User: The binder here is an antibody Fv, and it covers a face of 3-deoxy-D-manno-octulosonate 8-phosphate phosphatase, from candidate division Zixibacteria bacterium, where helices meet several loops. What does that surface offer? Residues are counted straight along each chain, not by an antibody scheme.
Target: MKNLTDRLRKIELVIFDVDGVLTDDTIFIGQNGAEFKRFNIADGLGIFIAKKYGLKIAFSSGRQSSATQARAKELGIIDIHQGTADKIDFYNQLKSKYNLDDENIAFVGNDLTDVNVMRQCGLAFTVPVSPSIVLKSADFITKKSGGAGVAREVLDMILDARGIDEEKRLP
Starting binder: VH: EVQLVESGGGLVKPGGSLKLSCAASGFTFSNYLMSWVRQSPEKRLEWVAEVSDSGRYTYYPDTLTGRFTISRDNAKNTLYLEMTSLRSEDTAMYYCASKRRYQEYWGQGTLVTVSA VL: DIVMTQSPSSLAVSVGEKVTMSCRSSQSLDPEKNFKGVLAWFQQKPGQSPKMLIYWNSNRASGVPDRFTGSGSGTDFTLTISSVQAEDLAVYYCKQYLNGITFGGGTKLEIK

Predicted structure:
Amino acid sequence: MKNLTDRLRKIELVIFDVDGVLTDDTIFIGQNGAEFKRFNIADGLGIFIAKKYGLKIAFSSGRQSSATQARAKELGIIDIHQGTADKIDFYNQLKSKYNLDDENIAFVGNDLTDVNVMRQCGLAFTVPVSPSIVLKSADFITKKSGGAGVAREVLDMILDARGIDEEKRLP
Amino acid sequence: EVQLVESGGGLVKPGGSLKLSCAASGFTFSNYLMSWVRQSPEKRLEWVAEVSDSGRYTYYPDTLTGRFTISRDNAKNTLYLEMTSLRSEDTAMYYCASKRRYQEYWGQGTLVTVSA
Amino acid sequence: DIVMTQSPSSLAVSVGEKVTMSCRSSQSLDPEKNFKGVLAWFQQKPGQSPKMLIYWNSNRASGVPDRFTGSGSGTDFTLTISSVQAEDLAVYYCKQYLNGITFGGGTKLEIK
Repeated sequence: MKNLTDRLRKIELVIFDVDGVLTDDTIFIGQNGAEFKRFNIADGLGIFIAKKYGLKIAFSSGRQSSATQARAKELGIIDIHQGTADKIDFYNQLKSKYNLDDENIAFVGNDLTDVNVMRQCGLAFTVPVSPSIVLKSADFITKKSGGAGVAREVLDMILDARGIDEEKRLP
Repeated sequence: EVQLVESGGGLVKPGGSLKLSCAASGFTFSNYLMSWVRQSPEKRLEWVAEVSDSGRYTYYPDTLTGRFTISRDNAKNTLYLEMTSLRSEDTAMYYCASKRRYQEYWGQGTLVTVSA
Repeated sequence: DIVMTQSPSSLAVSVGEKVTMSCRSSQSLDPEKNFKGVLAWFQQKPGQSPKMLIYWNSNRASGVPDRFTGSGSGTDFTLTISSVQAEDLAVYYCKQYLNGITFGGGTKLEIK
């Protein structure tokens, strides 16, 4: 058994839910059904730095969205799965793809569709405004709300545990 | 139905060796962290070893001298504990346990007696 | 190692009575803000293996009756049985899993 720092050091893959984690759980819908999402810039830098230090990053979303696909492409995220509420299959596919143990995988979720993965993964994170069962399934509750830097907060914690402090994360 | 069945216990002289087995059924064994916990004749519980779901990572309490080795064979759904240089204080019921964060399954144990 | 100390070592009560038992750790089990607790309670009935009752300080495991309540934080933790039943005759153990795993010495509950 390990303390939080040791658990964070074991993480090699972080899977982010999109809506309510990378976003504030809102979408903009324009005329003709165009959909836009607002993503956080600090999360983008956080993901860039984490990938530089060898962390694998994935996006898992119940909602199919071209905005999410575009954001993943922009950030170089090749592991993305959208359009299904059951996220455990994608989790297990990534675990097999990268030959990982559960203790190597962190998941950041915020809603009912995330609970099964959060219960299985090595380190489960959620955001402050989440349903009771989600809060009860998380090892850690972030300080940031969805869309306000959650991915940056989680990734910084993982890198800090590896001894990669703010000085080392300078671009 | 989840079943964990330990075997391989018995009477052994100090300095001897034993290999315990735990056969698992009723769940996807390769998805579970597995551990050994022992209970002394005085009913004290002591964690002995833990192994990650693939077998890649092993953990032991600092107080053990490295005399015990945990391993697993996921193709056979079997957990192992190799014990060497056994001492009288190793006399205990050895339990196999499978767990996730909110769920633990325990076997019925196998008795190891270390006596001259 | 984190030492877990349980009290009392034993007690006897009548059916329907309330029971409170204590578990103390040698160091805080809540070292970081927003982190979930890392204390569990186990029940071991005569002739049986231990069974988990409570995880994360206060969460009941599946199938555990509402009369069992875990509480506490920091170094002080309590298991409460609000109305003891005959089948609650057991030894109760606390376990920490913050750093390594250590168990308390147990509290034996007897039914008068």

Advisor: It offers charge around a small greasy patch. VH reaches an acidic stretch, target Asp101, Asp102 and Glu103, with target Lys95 nearby. CDR-H3 meets the backbone around target Met118 to Gly122. VL covers the target's first residues, Met1 to Leu4, and the loop from Ala138 to Ile141. All structures and outcomes discussed here are inferred by computational structure prediction; none is measured.

User: Is binding to the target enhanced by the variant with arginine 101 to lysine in VH (CDR-H3) and phenylalanine 35 to tyrosine in VL (CDR-L1)?

Advisor: Yes, predicted binding is enhanced, and this becomes the baseline. Arg101 bonds to the backbone of target Met118, Arg119, Cys121 and Gly122 and forms a salt bridge with target Asp139. Lys101 keeps the salt bridge and the Met118 and Cys121 bonds. Phe35 only rests against target Leu4 and Phe140; Tyr35 keeps both and adds hydrogen bonds to target Arg7 and the backbone of target Lys2. The tyrosine's hydroxyl probably helps, but the two substitutions are not separated.

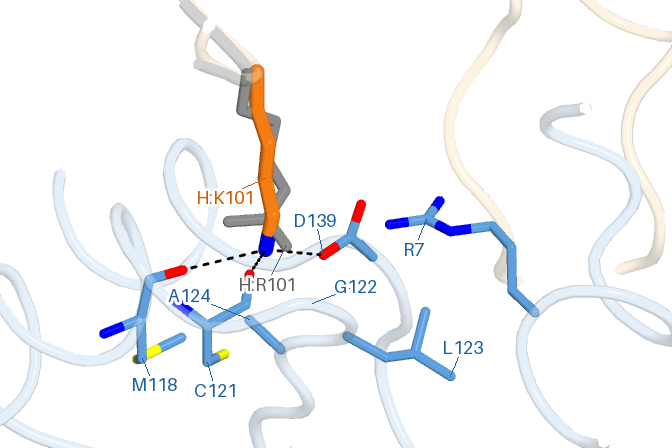
Close-up of VH arginine 101 (gray) to lysine (orange), with target residues including Arg7, Met118, Cys121 and Asp139 in blue. The close-ups each come from a single predicted structure, whose polar contacts are dashed; the description keeps to bonds found in a majority of the models.

User: Is tyrosine 57 to arginine in VH (CDR-H2) harmful or helpful to the complex with the target?

Advisor: Harmful, by prediction; the baseline stays. Tyr57 lies against target Asp101 and Glu103 and hydrogen-bonds to target Asn104. Arg57 keeps the Asn104 bond and gains salt bridges with target Glu12, Asp101 and Glu103. However, neighbouring VH Arg56 loses its own salt bridge with Glu12, and VH Trp47 leaves target Met1. The two arginines may be competing for the same acid, though the contacts do not settle the matter.

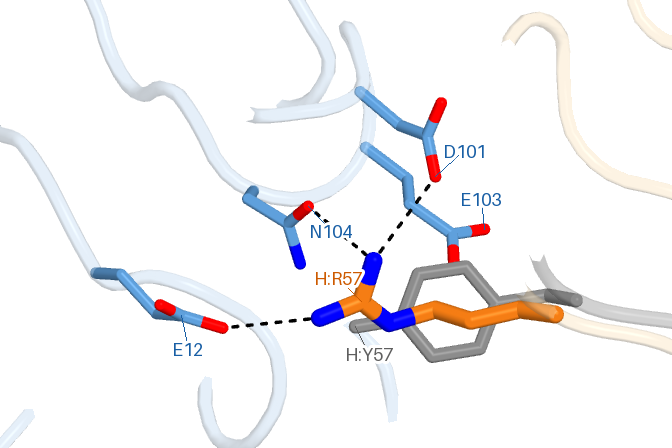
Close-up of VH tyrosine 57 to arginine, with target Glu12, Asp101, Glu103 and Asn104.

User: Characterise the binding outcome of arginine 56 to asparagine in VH (CDR-H2) with lysine 36 to tyrosine in VL (CDR-L1).

Advisor: Severely impaired binding is predicted, and the baseline stays. Arg56 forms a salt bridge with target Glu12 and bonds to the backbone of target Asn99. Lys36 bonds to the backbone of target Leu135 and lies along target Ala138 and Asp139. With both replaced, the model cannot place the binder reliably, so the new contacts cannot be read. Both substitutions remove a positive charge near acidic residues, a likely cost, but the blame cannot be divided.

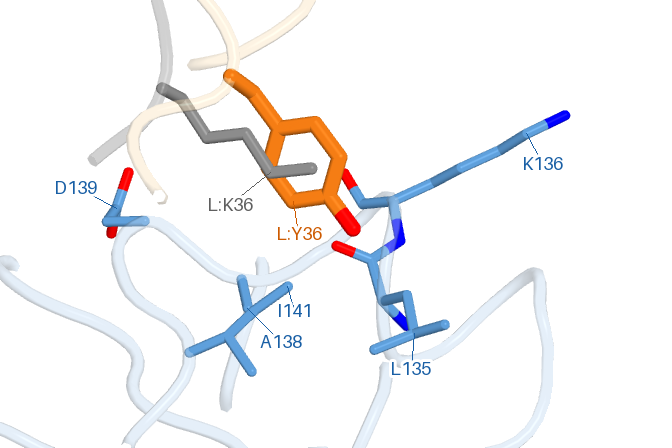
Close-up of VL lysine 36 to tyrosine, with target residues including Leu135, Ala138 and Asp139.

User: What does lysine 101 to arginine in VH (CDR-H3), together with tryptophan 56 to leucine in VL (CDR-L2), do to binding?

Advisor: Nothing notable; predicted binding holds steady and the baseline is kept. Arg101 holds the salt bridge with target Asp139 and adds bonds to the backbone of target Arg119 and Gly122. Trp56 rests against target Ser137, Ala138 and Asp139, whereas Leu56 has only slight contact there. Either basic residue seems to serve at VH 101, although a gain there could be hiding a loss at VL 56.

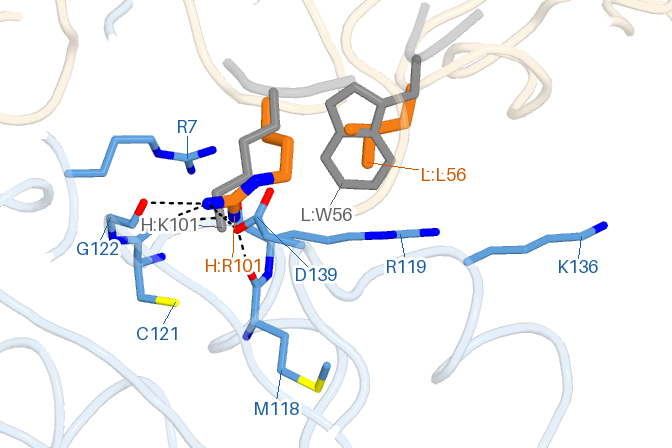
Close-up of VH lysine 101 to arginine and VL tryptophan 56 to leucine, with target residues including Met118, Arg119, Lys136 and Asp139.

User: I wonder if you could help me understand the effect of leucine 33 to isoleucine (CDR-H1) and tyrosine 59 to histidine (CDR-H2), both in VH, on how well the binder recognises the target.

Advisor: Recognition suffers in the prediction, so the baseline stays. Residue 33 has no lasting target contact as either leucine or isoleucine. Tyr59 leans on target Met1 and hydrogen-bonds to target Glu103; His59 gives up both for a hydrogen bond to target Lys10. The smaller ring covering less of the target may explain the loss, though the pair is tested only together.

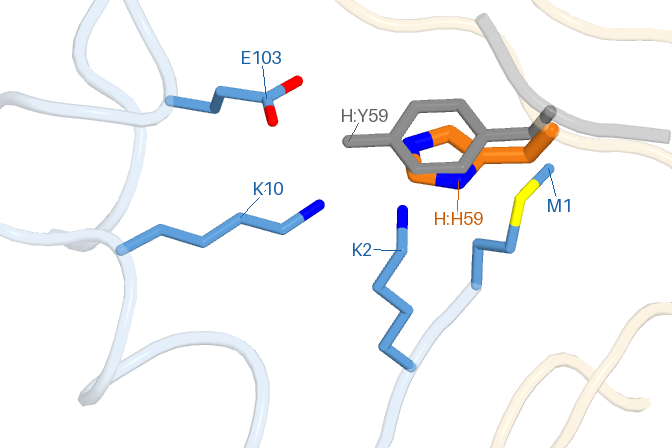
Close-up of VH tyrosine 59 to histidine, with target Met1, Lys2, Lys10 and Glu103.

User: Is binding to the target enhanced by the variant with tyrosine 35 to arginine (CDR-L1) and isoleucine 101 to valine (CDR-L3), both in VL?

Advisor: No, predicted binding is greatly diminished, and the baseline stays. Tyr35 sits among target Leu4, Asp139 and Phe140 and bonds to target Arg7. Arg35 leaves all of these for the backbone of target Ala138. Val101 loses the contact Ile101 makes with target Met1. A positive charge is probably unwelcome near Arg7, but the valine may contribute too.

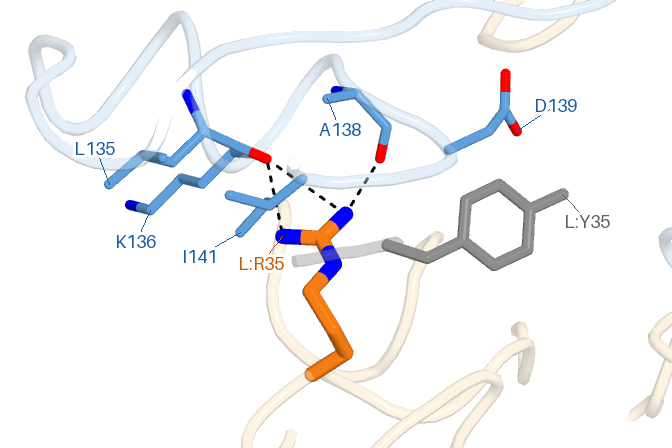
Close-up of VL tyrosine 35 to arginine, the old binder laid onto the new pose, with target residues including Leu135, Ala138 and Asp139.

User: Is tyrosine 57 to arginine in VH (CDR-H2), now joined by leucine 98 to aspartate in VL (CDR-L3), harmful or helpful to the complex with the target?

Advisor: Helpful, by prediction, and this variant becomes the baseline. Tyr57's contacts with target Asp101, Glu103 and Asn104 give way to a salt bridge between Arg57 and target Glu12. Leu98 offers only a backbone-to-backbone bond with target Asn3; Asp98 keeps it, adds a side-chain bond to Asn3's backbone and forms a salt bridge with target Lys2. Since the arginine alone is predicted to hurt, the opposite charge facing Lys2 plausibly matters, but aspartate is not tested by itself.

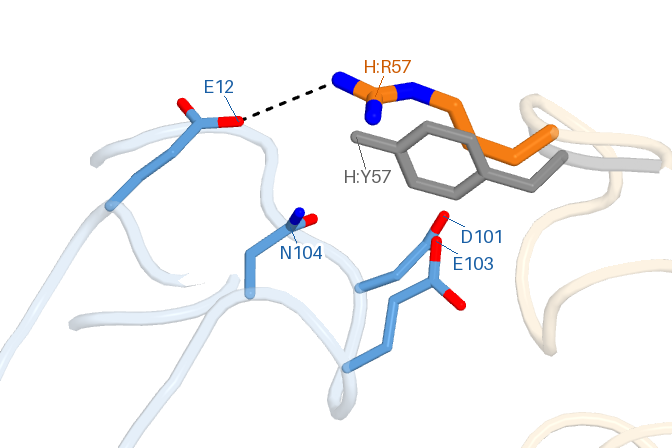
Close-up of VH tyrosine 57 to arginine, with target Glu12, Asp101, Glu103 and Asn104.

User: Characterise the binding outcome of tyrosine 35 to tryptophan (CDR-L1) with asparagine 99 to tyrosine (CDR-L3), both in VL.

Advisor: Impaired binding is predicted; the baseline stays. Trp35 reaches more greasy residues, including target Leu8, Leu123, Phe125 and Met157, but loses Tyr35's hydrogen bonds to target Asn3 and Arg7. Tyr99 lies against target Lys2, where Asn99 has only a faint touch on target Met1. The added greasy contact apparently does not repay the lost polar bonds, though Tyr99 may share the blame.

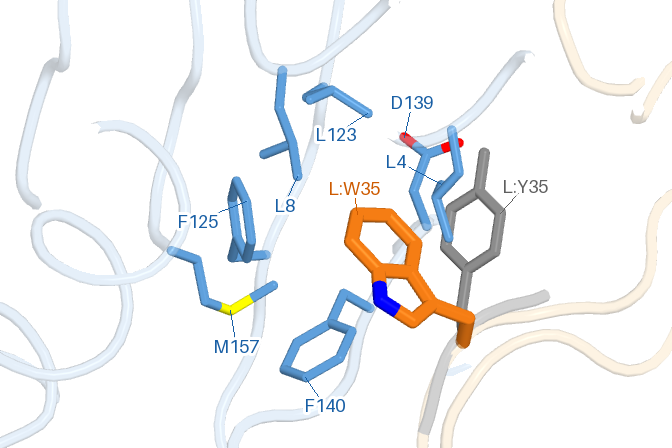
Close-up of VL tyrosine 35 to tryptophan, with target residues including Leu4, Leu8, Phe125, Phe140 and Met157.

User: What does lysine 33 to glutamate in VL (CDR-L1) do to binding?

Advisor: Nothing notable; predicted binding holds steady, and the baseline is kept. Lys33 has only marginal contact with target Phe140. Glu33 forms a salt bridge with target Lys143, a sensible pairing of opposite charges, yet no gain is predicted. The contacts do not say why.

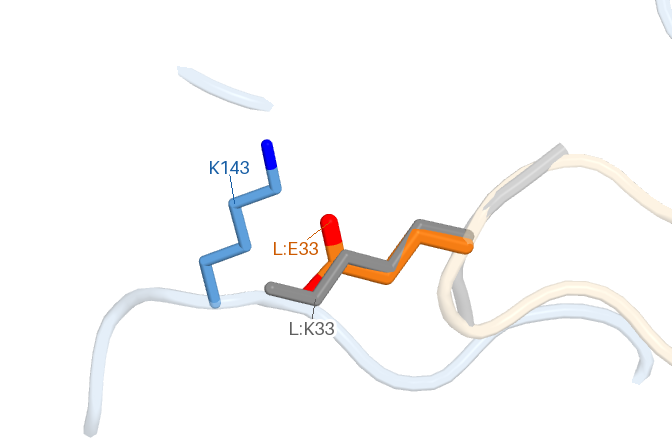
Close-up of VL lysine 33 to glutamate, with target Lys143.

User: I wonder if you could help me understand the effect of lysine 101 to asparagine in VH (CDR-H3) on how well the binder recognises the target.

Advisor: Recognition suffers badly in the prediction, and the baseline stays. Lys101 forms a salt bridge with target Asp139 and bonds to the backbone of target Met118 and Cys121. Asn101 keeps only a glancing contact with target Arg119. Asparagine is shorter and uncharged, so it likely cannot replace those links. This substitution stands alone, so the loss traces to it.

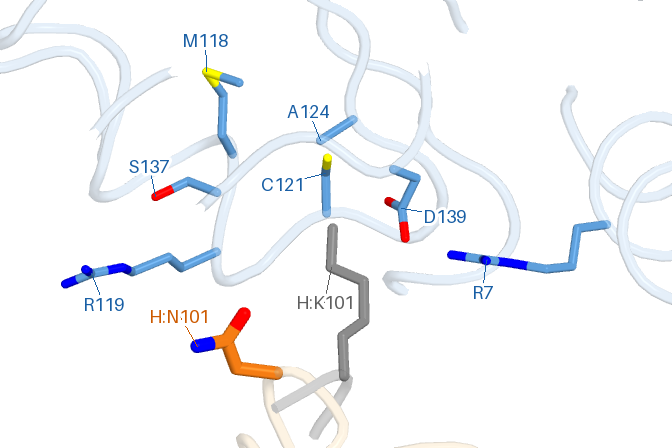
Close-up of VH lysine 101 to asparagine, with target residues including Met118, Arg119, Cys121 and Asp139.

User: Is binding to the target enhanced by the variant with arginine 56 to tryptophan in VH (CDR-H2) and tyrosine 35 to arginine in VL (CDR-L1)?

Advisor: No, predicted binding is greatly diminished, and the baseline stays. Arg56 holds target Asp101 by a salt bridge and hydrogen-bonds to target Asn99; Tyr35 bonds to target Asn3 and Arg7. The model finds no dependable placement for the variant, so its contacts say nothing. Tryptophan cannot pair with Asp101, and Arg35 brings positive charge towards Arg7; either could be costly.

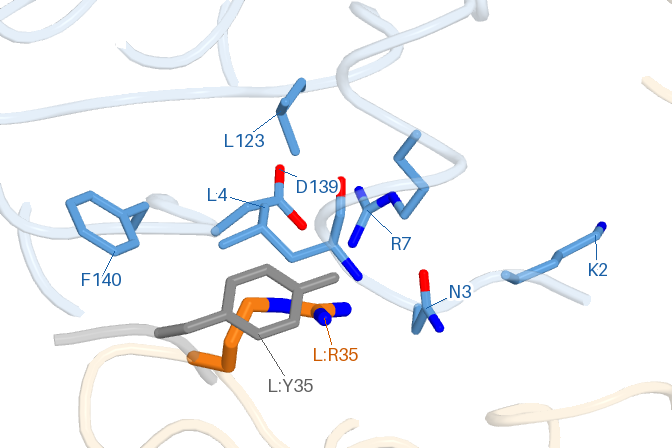
Close-up of VL tyrosine 35 to arginine, with target residues including Asn3, Leu4, Arg7 and Phe140.

User: Is lysine 101 to serine in VH (CDR-H3), with serine 28 to glutamate in VL (CDR-L1), harmful or helpful to the complex with the target?

Advisor: Very harmful, by prediction; the baseline stays. The binder's placement again becomes unreliable. Lys101 carries the salt bridge with target Asp139, while Ser28 makes only slight contact with target Lys2. Serine is short and uncharged, so losing the lysine is the likelier cause, in line with the asparagine variant, but the glutamate is not cleared.

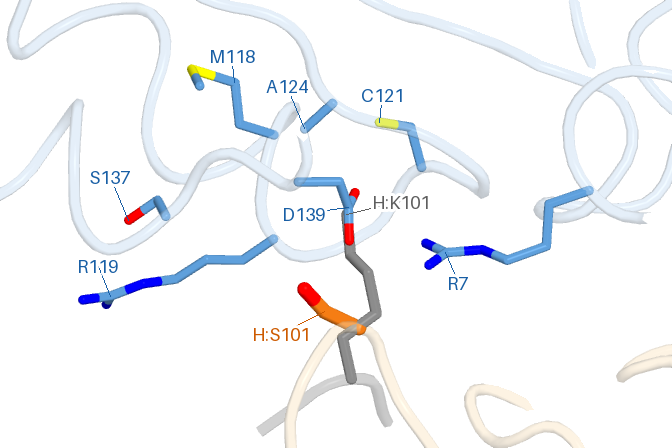
Close-up of VH lysine 101 to serine, with target residues including Met118, Cys121 and Asp139.

User: Characterise the binding outcome of serine 54 to glycine in VH (CDR-H2).

Advisor: Improved binding is predicted, and this variant becomes the baseline. Ser54 bonds to target Asp101 through both backbone and side chain; Gly54 keeps only the backbone bond. Around it, VH Arg56 gains a backbone bond to Asp101, and VH Ser52 and Arg57 come to rest against target Glu103. Glycine's flexibility may let the loop settle more closely.

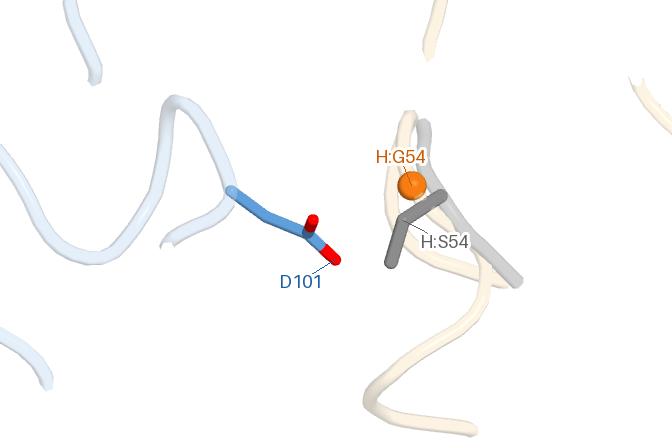
Close-up of VH serine 54 to glycine, with target Asp101.

User: What does arginine 56 to tryptophan in VH (CDR-H2) do to binding on its own?

Advisor: It weakens predicted binding severely, and the baseline stays. Arg56 forms a salt bridge with target Asp101 and hydrogen-bonds to target Asn99, including its backbone. With Trp56 the model no longer settles on a trustworthy placement. An uncharged ring cannot answer Asp101's negative charge, which probably accounts for much of the loss.

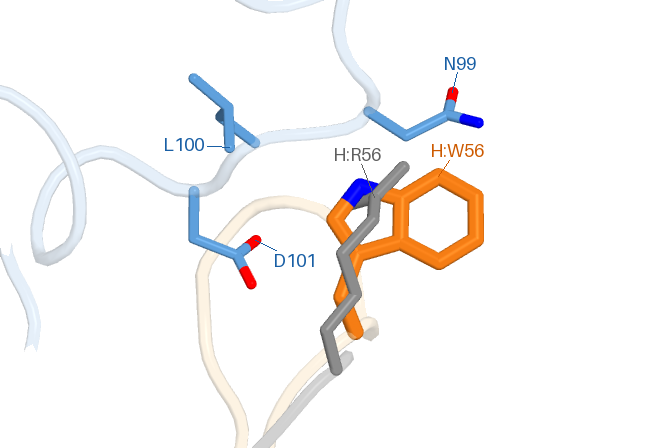
Close-up of VH arginine 56 to tryptophan, with target Asn99, Leu100 and Asp101.

User: I wonder if you could help me understand the effect of aspartate 53 to glycine in VH (CDR-H2) and tyrosine 35 to arginine in VL (CDR-L1) on how well the binder recognises the target.

Advisor: Recognition suffers badly in the prediction, so the baseline stays. Asp53 forms a salt bridge with target Lys95 and bonds to the backbone of target Asp102, despite the acidic residues around it. Glycine has no side chain to do either. Tyr35's bonds to target Asn3 and Arg7 are also at stake. The pose is too uncertain to show which loss matters more.

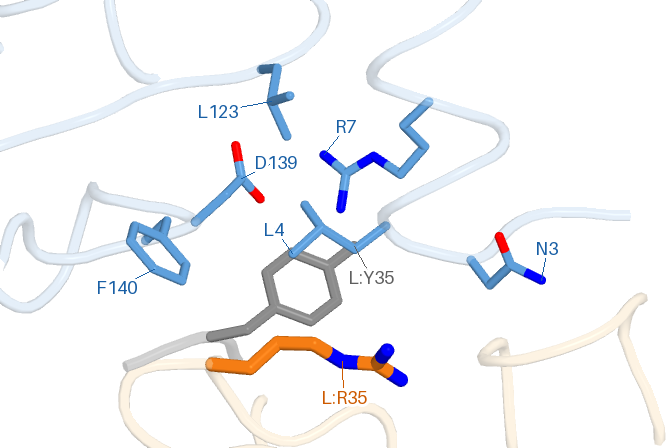
Close-up of VL tyrosine 35 to arginine, with target residues including Asn3, Arg7, Asp139 and Phe140.

User: Is binding to the target enhanced by the variant with arginine 57 to isoleucine in VH (CDR-H2) and serine 28 to leucine in VL (CDR-L1)?

Advisor: No, predicted binding is greatly diminished, and the baseline stays. Arg57 forms a salt bridge with target Glu12 and lies against target Glu103. Ile57 keeps to Glu103 and touches target Lys10, but cannot pair with Glu12. Leu28 loses Ser28's slight contact with target Lys2. A greasy side chain among charged residues is a poor match, which probably contributes, though the two changes are not separated.

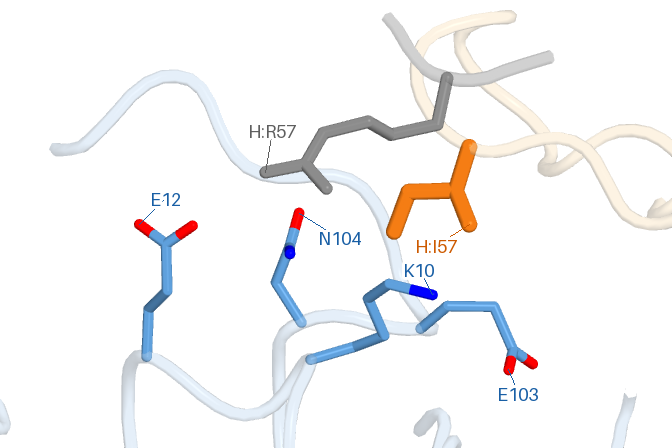
Close-up of VH arginine 57 to isoleucine, with target Lys10, Glu12, Glu103 and Asn104.

User: Is tyrosine 102 to arginine in VH (CDR-H3) harmful or helpful to the complex with the target?

Advisor: Neither; it is predicted to be roughly neutral, and the baseline is kept. Tyr102 rests against target Arg119, and Arg102 does the same despite the matching positive charges. Any repulsion seems to be tolerated here.

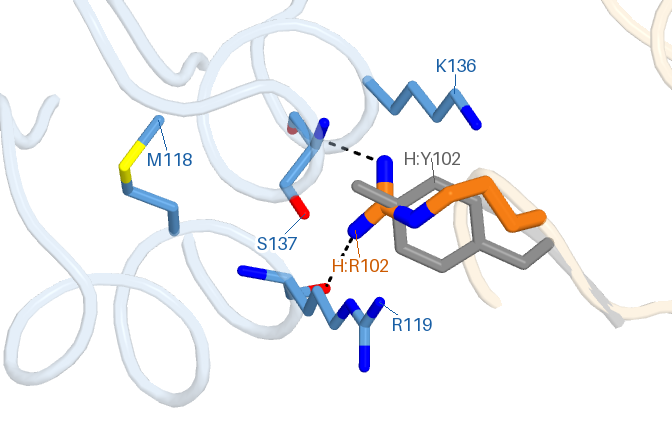
Close-up of VH tyrosine 102 to arginine, with target Met118, Arg119, Lys136 and Ser137.

User: Which design stands as the best overall, and what does this target want from a binder?

Advisor: The best is the serine 54 to glycine variant, which also carries Lys101 and Arg57 in VH and Tyr35 and Asp98 in VL. It is predicted to bind far better than the starting design.
Best binder: VH: EVQLVESGGGLVKPGGSLKLSCAASGFTFSNYLMSWVRQSPEKRLEWVAEVSDGGRRTYYPDTLTGRFTISRDNAKNTLYLEMTSLRSEDTAMYYCASKRKYQEYWGQGTLVTVSA VL: DIVMTQSPSSLAVSVGEKVTMSCRSSQSLDPEKNYKGVLAWFQQKPGQSPKMLIYWNSNRASGVPDRFTGSGSGTDFTLTISSVQAEDLAVYYCKQYDNGITFGGGTKLEIK

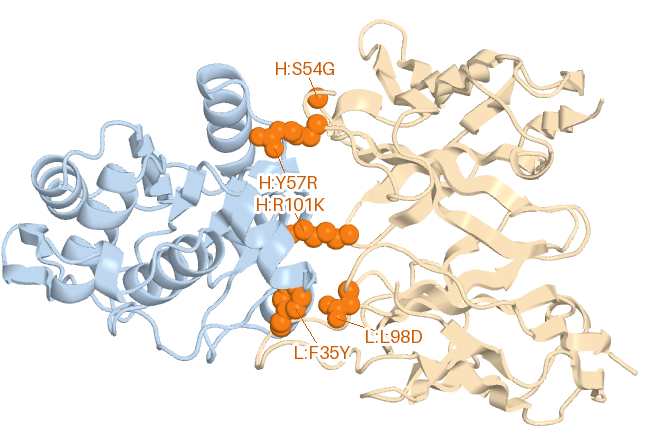
The whole final complex, target pale blue and binder pale orange, with the side chains that differ from the start as orange spheres.

User: And the lessons, position by position?

Advisor: The predictions favor matching charge with opposite charge. VH 101 needs a long basic side chain for target Asp139 and the nearby backbone: lysine and arginine both serve, while asparagine alone is very costly. VH 56 wants arginine facing target Asp101 and Asn99; tryptophan alone is very costly there.

Other preferences are less certain. Arginine at VH 57 looks useful beside target Glu12, but is favored only alongside aspartate at VL 98, which faces target Lys2. VH Asp53 probably deserves keeping for target Lys95, and VH Tyr59 for its reach to target Glu103. At VL 35, tyrosine suits a pocket that is part greasy, part polar; tryptophan and arginine both accompany losses, though never alone.

Glycine at VH 54 is favored in its own right. VH 102 and VL 33 tolerate a change of charge, so they offer little leverage. What to avoid is short or uncharged replacements at the basic anchors, greasy side chains facing the acids, and extra positive charge near target Arg7.